# Replacing side chains on a minibinder for a bacterial histidine kinase

The target is a bacterial histidine kinase.

Target sequence: MAAYRIQIYDDDPTAALVTQRGLQALLGDEVIVQATTNANEAWLACANGNVDLLIVDPSPYGAAAALIRAVRTYRPYLPILALTAYDTPGLRARMQALGVELYAAKPIELRELAPLVSQALHQVV

Starting binder: SDEERRLVRDLSSNVNEHFRLKAALRRAGGRSPRLKAEIARVKPLAFEAAQKFFAYLDRHPGAPGALDVYALYFPPR

Modelled complex:
């Protein structure tokens, strides 16, 4: 039975580690969670077709937006969740315009984040 | 255990401080040399504390309360 694969992109190595380990622990064997601080690594993971959800921190915006655009071009139906430390109406609108369907603002407890992640995974058919 | 309690304290204090400082720098428009210096000091401490805590959990699978500690990784507003 194949686990869902979650790719995390977050420029902050502590945030990447904590999010990866927290989701892996809470979701258990249902998922394989991997994280990177390198946008090219995140893109390559999505491009090889074995990723079922991409989680992106769009802070800083530039590299994250480029990643999201590339993924939307190559994998138009891959779910993307934005996880941001700087929630503003402008950022929400920009994420929506990029085709990001799920959006969460830090601080968020991992127990609150996990249901959003699970929801995104189960909409992938 | 005393080791678990020390790791949880180190994780909570360093990781929450790291994220608090980053939020403060963002509110300051990214232009505070003092906050940049504090972030640079705390950043490796937070990463090390997180690494040590998760290495401990790897050695002790099923440790009770491990998931409750995760509520401290993303401090409240």
């Amino acid at each position: 039975m194949a686990a869902y694969r979650i790719q995390i992109y977050d420029d902050d190595p502590t945030a990447a580690l904590v999010t990866q380990r927290g989701l892996q622990a809470l979701l258990g064997d249902e998922v394989i969670v991997q994280a990177t601080t390198n946008a090219n690594e995140a893109w390559l993971a999505c491009a090889n077709g074995n990723v079922d959800l991409l989680i992106v921190d769009p802070s800083p915006y530039g590299a994250a937006a480029a990643l999201i655009r590339a993924v939307r071009t190559y994998r138009p139906y891959l779910p993307i969740l934005a996880l941001t430390a700087y929630d503003t109406p402008g950022l929400r609108a920009r994420m929506q315009a990029l085709g990001v369907e799920l959006y969460a603002a830090k601080p968020i407890e991992l127990r609150e984040l996990a249901p959003l992640v699970s929801q995104a995974l189960h909409q992938v058919v | 255990s005393d080791e678990e309690r020390r790791l949880v304290r180190d994780l909570s204090s360093n990781v929450n401080e790291h994220f608090r400082l980053k939020a403060a720098l963002r509110r300051a428009g990214g232009r505070s040399p003092r906050l940049k210096a504090e972030i640079a000091r705390v950043k490796p401490l937070a990463f090390e504390a997180a690494q040590k805590f998760f290495a401990y959990l790897d050695r002790h699978p099923g440790a009770p309360g491990a998931l409750d500690v995760y509520a401290l990784y993303f401090p409240p507003r």

All structures and outcomes here are computed from predicted complexes and their interfaces, not measured.

## 1. What does A23W + R26I + F54V do to the binder?

Prediction: The model finds it less likely to bind, so the starting design remains the incumbent, the best so far.

Binder W23 and I26 both rest against target Y86. The small V54 keeps target L17 and R21 but loses V18, which phenylalanine reached. The binder also shifts, and its H18 loses a hydrogen bond to target D12. These losses may outweigh the new packing.

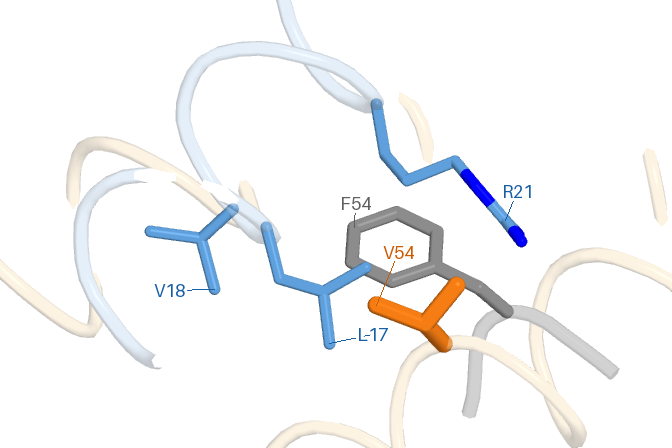
F54V beside target L17, V18 and R21, with the old side chain gray, the new one orange and target residues blue. Each close-up shows one of several predicted models, with close polar atoms joined by dashes; the text counts only contacts that most of the models share.

## 2. How does H18R + Y70E fare?

Prediction: Binding becomes far less likely, by the model.

In the incumbent, H18 hydrogen-bonds to target D12, while Y70 lies against target G22, A25 and L110. The variant cannot be placed reliably. Glutamate plausibly suits that nonpolar patch poorly, though the arginine may contribute.

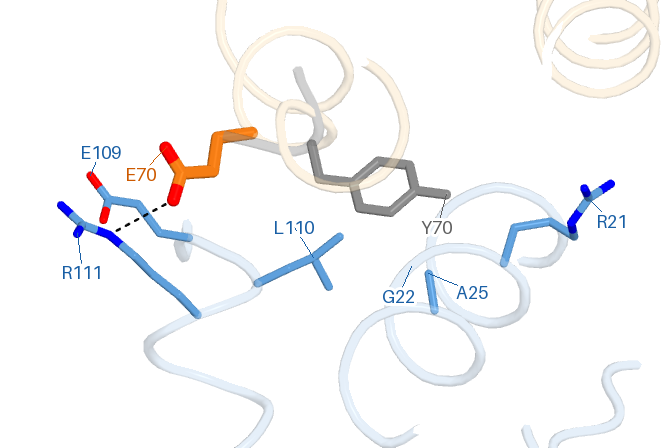
Y70E near target G22, A25 and L110.

## 3. What follows from F54K + F74E?

Prediction: This pair is modelled as far less likely to bind.

Binder F54 covers target L17, V18 and R21, and binder F74 meets a patch including target V18, I108 and L110. No dependable pose emerges with the replacements, perhaps because burying charges against greasy side chains is costly.

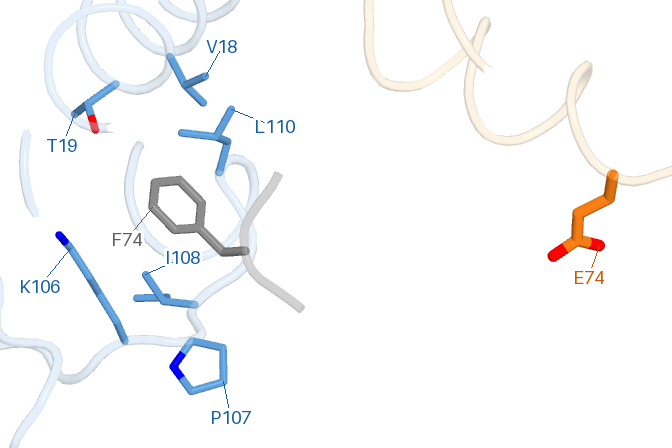
F74E laid onto the incumbent's pose, near target V18, I108 and L110.

## 4. What about R26L + F47S + Y73V?

Prediction: The model rates binding much less likely.

The incumbent sets R26 against target Y86, F47 against target P13 and L17, and Y73 against target V18 and L110. Shrinking two aromatic side chains probably removes useful packing, but the variant's placement is too uncertain to confirm that.

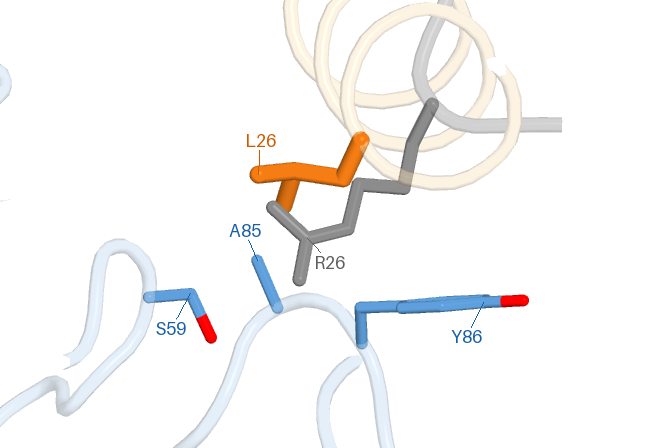
R26L near target S59, A85 and Y86.

## 5. Where does A46G + F54W lead?

Prediction: The design is more likely to bind, by the model, and becomes the incumbent with both replacements.

Binder A46, in the second helix, only grazed target T14, whereas G46 makes a backbone hydrogen bond to it. Removing the methyl group may allow a closer approach. W54 covers the same target residues as phenylalanine, without the backbone hydrogen bond to target R21. Elsewhere, binder K43 gains a salt bridge to target D11, while binder H18 loses its bond to target D12. Neither replacement can be credited alone.

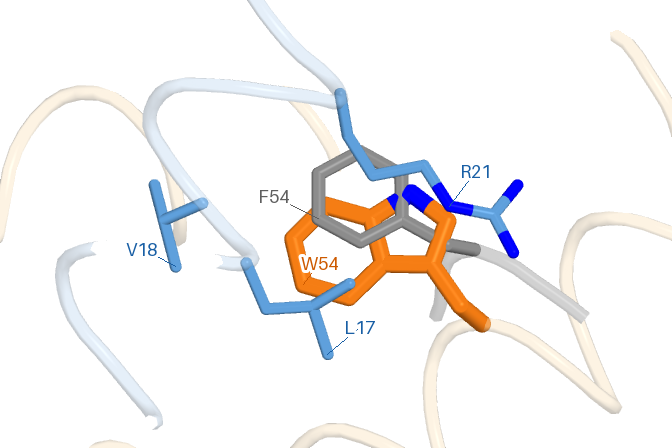
F54W beside target L17, V18 and R21.

## 6. What is the effect of R26V + Q51I + R77V?

Prediction: By the model, this variant is far less likely to bind.

Binder R26 packed against target Y86 and hydrogen-bonded to it, but valine keeps no steady contact. At the binder's tail, V77 gives up target P107. I51, like the glutamine before it, only brushes target L17. The arginines' reach seems useful here.

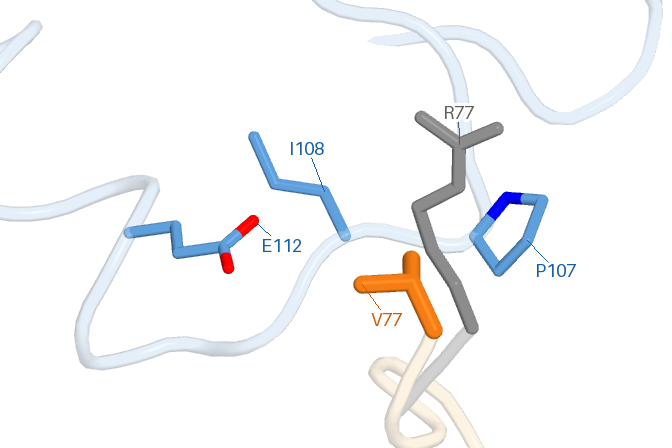
R77V near target P107, I108 and E112.

## 7. How does K43S + F47R + Y70F compare?

Prediction: It is much less likely to bind than the incumbent, according to the model.

No trustworthy pose results. Serine cannot keep binder K43's salt bridge to target D11, and arginine brings charge to where binder F47 met target P13 and L17. Y70F removes a hydroxyl near target G22 and L110. Any of these could matter.

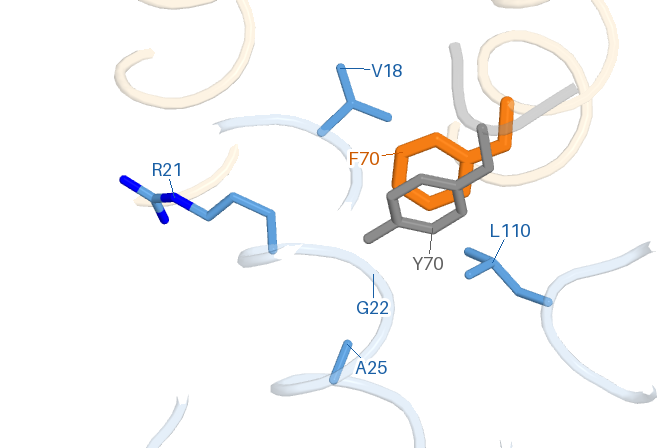
Y70F laid onto the incumbent's pose, near target G22, A25 and L110.

## 8. What happens with F47W + W54K?

Prediction: The modelled likelihood of binding falls sharply.

Binder F47 and W54 both press on target L17 from the second helix. Tryptophan may crowd the first site, while lysine strips the second of its aromatic surface. With the variant's position unresolved, both explanations are tentative.

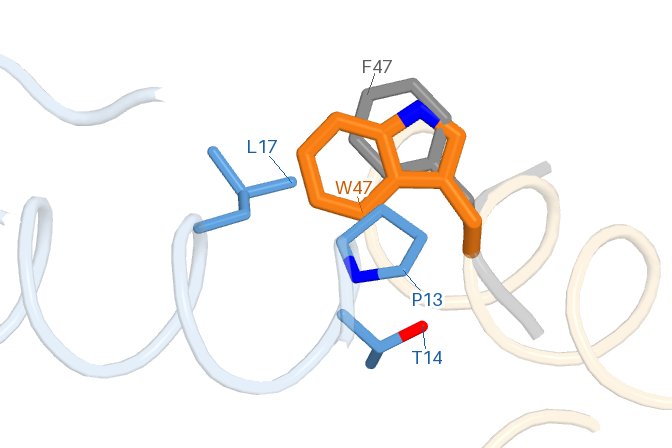
F47W laid onto the incumbent's pose, beside target P13, T14 and L17.

## 9. What comes of A37R + P44A + W54F?

Prediction: The model makes this design far more likely to bind, and all three replacements enter the incumbent.

The restored F54 touches target L17, V18 and R21, just as tryptophan did. Binder positions 37 and 44 have no steady target contact before or after, so contacts do not explain the gain. Proline disrupts helical hydrogen bonding, and P44A may steady the second helix, but this step does not isolate it.

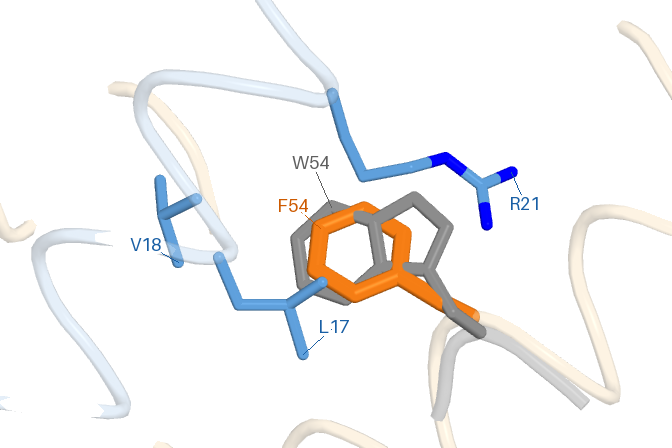
W54F beside target L17, V18 and R21.

## 10. What does V69K + P75L + R77I change?

Prediction: Binding is far less likely in the model.

The incumbent's V69 sits against target V18, its R77 hydrogen-bonds to the backbone of target P107, and its P75 skims that same loop. The variant finds no convincing placement. Charge beside target V18 and loss of the tail's hydrogen bond are possible causes.

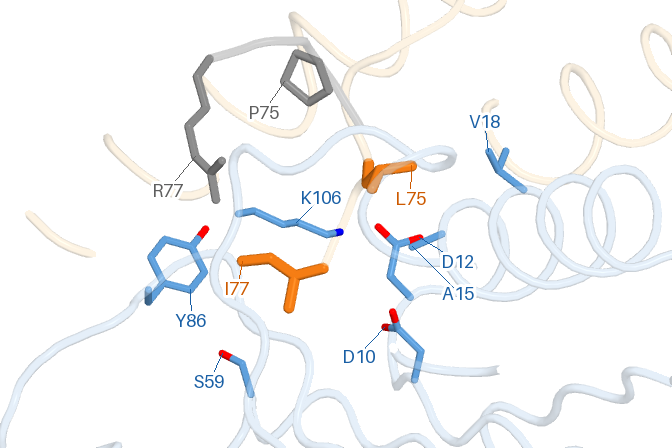
R77I and P75L laid onto the incumbent's pose, with target D12, Y86 and K106 among the residues drawn.

## 11. How does R37A + K43S turn out?

Prediction: The variant is about as likely to bind, by the model, and the incumbent stays.

Binder position 37 still makes no steady contact. S43 loses the salt bridge to target D11 and only grazes target P13 and T14. Unless the replacements offset each other, both that bridge and binder R37 appear dispensable.

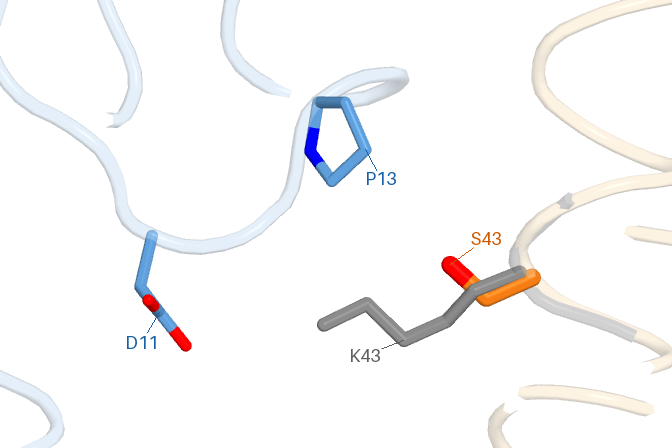
K43S near target D11 and P13.

## 12. What results from R26Y + G46L + P76V?

Prediction: The model judges it much less likely to bind.

In the incumbent, R26 hydrogen-bonds to target Y86, G46 lies just within reach of target T14, and P76 leans on target E109. Leucine may be too bulky for glycine's spot, but without a reliable pose the cause stays open.

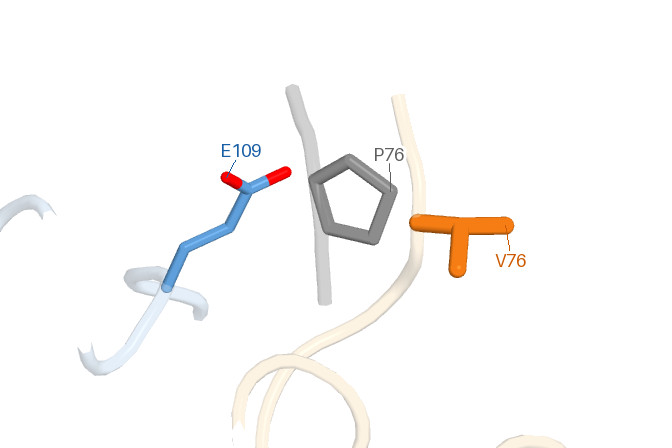
P76V beside target E109.

## 13. What about G46T + V69I + F74L?

Prediction: Together they leave the design far less likely to bind, by the model.

Binder F74 nestled among target T19, L83, K106, I108, E109, L110 and L113, whereas leucine reaches only target P107. T46 packs against target T14, but I69 loses target V18. The pose shifts, parting binder R26 from target Y86. This suggests that a hydrophobic side chain at 74 also needs the right size and shape, although the other replacements may share responsibility.

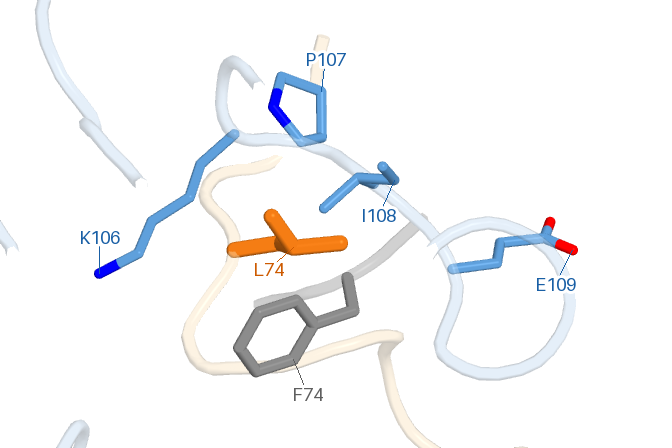
F74L with the old binder laid onto the new pose, near target K106, P107, I108 and E109.

## 14. Where does K43W + L57Y take the design?

Prediction: Its chance of binding drops steeply in the model.

Binder K43 paired with target D11, and binder L57 lightly touched target R21. The variant has no well-defined pose. Since step 11 tolerated losing the salt bridge, added bulk at one or both positions is the likelier problem.

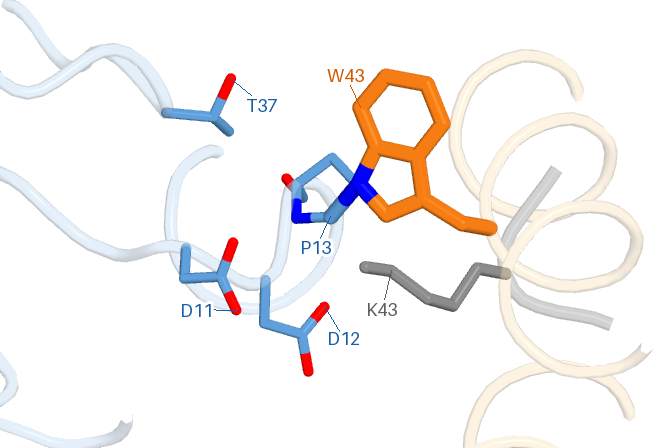
K43W near target D11, D12 and P13.

## 15. How does H18Y + Y73L + P75M fare?

Prediction: This combination is computed to be far less likely to bind.

Binder H18 and P75 make only glancing contacts in the incumbent, while Y73 spreads over target T14, A15 and V18. Leucine may not cover that surface, though the variant's own contacts cannot be trusted.

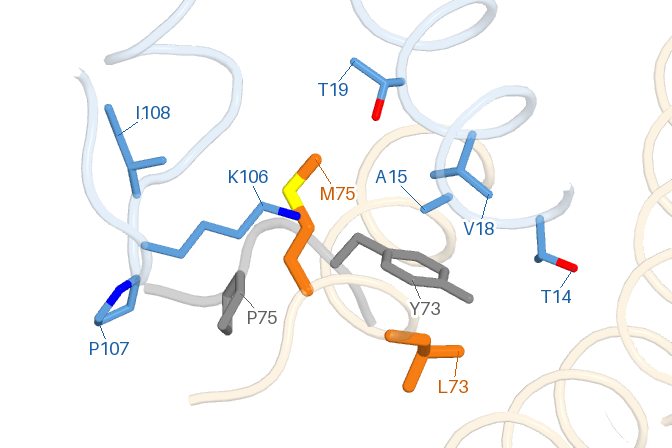
Y73L and P75M laid onto the incumbent's pose, near target T14, A15, V18 and P107.

## 16. What does Y70Q + F74D do?

Prediction: The model considers binding far less likely.

Binder Y70 lies against target R21, G22 and L110, and binder F74 occupies the largely hydrophobic site next to it. Smaller polar side chains probably fill neither, and aspartate is especially costly to bury. No credible pose remains.

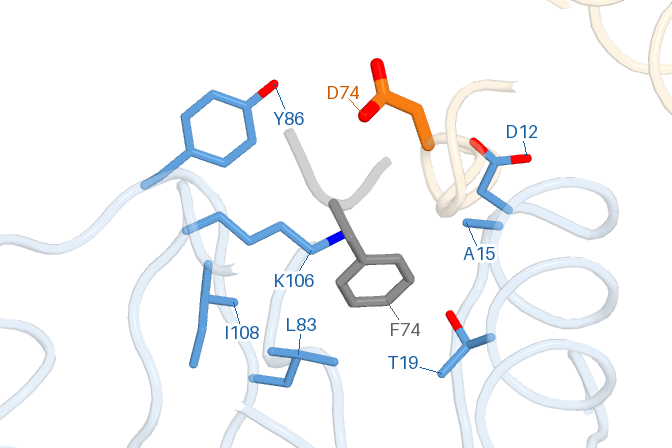
F74D laid onto the incumbent's pose, near target T19, L83, K106 and I108.

## What this target wants from a binder

The best design comes from step 9. It differs from the start by A37R + P44A + A46G and is far more likely to bind, by the model.

Final binder: SDEERRLVRDLSSNVNEHFRLKAALRRAGGRSPRLKREIARVKALGFEAAQKFFAYLDRHPGAPGALDVYALYFPPR

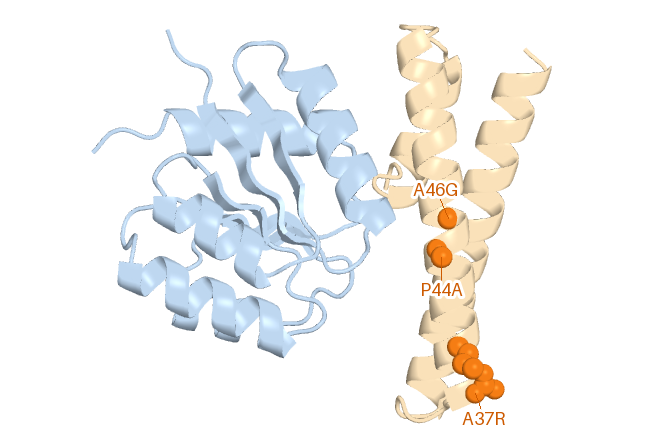
The final complex, with the target pale blue, the binder pale orange and side chains that differ from the start as orange spheres.

The predictions favor an aromatic binder face. Its F47, F54, Y70 and Y73, helped by V69, cover the target helix from P13 to G22, while binder F74 tucks in by target L83, I108, L110 and L113. Polar contacts surround this core: binder R26 with target Y86, binder D58 with target R21, and binder R77 with the backbone of target P107.

In the binder's second helix, the favored combination has glycine at 46, alanine at 44 and phenylalanine at 54, while the K43 salt bridge looks optional. The predictions argue against shrinking or charging the aromatic positions, shortening the arginines at 26 and 77, and adding bulk at 43, 46 or 57. Every step combined replacements, so these preferences for individual positions remain inferences.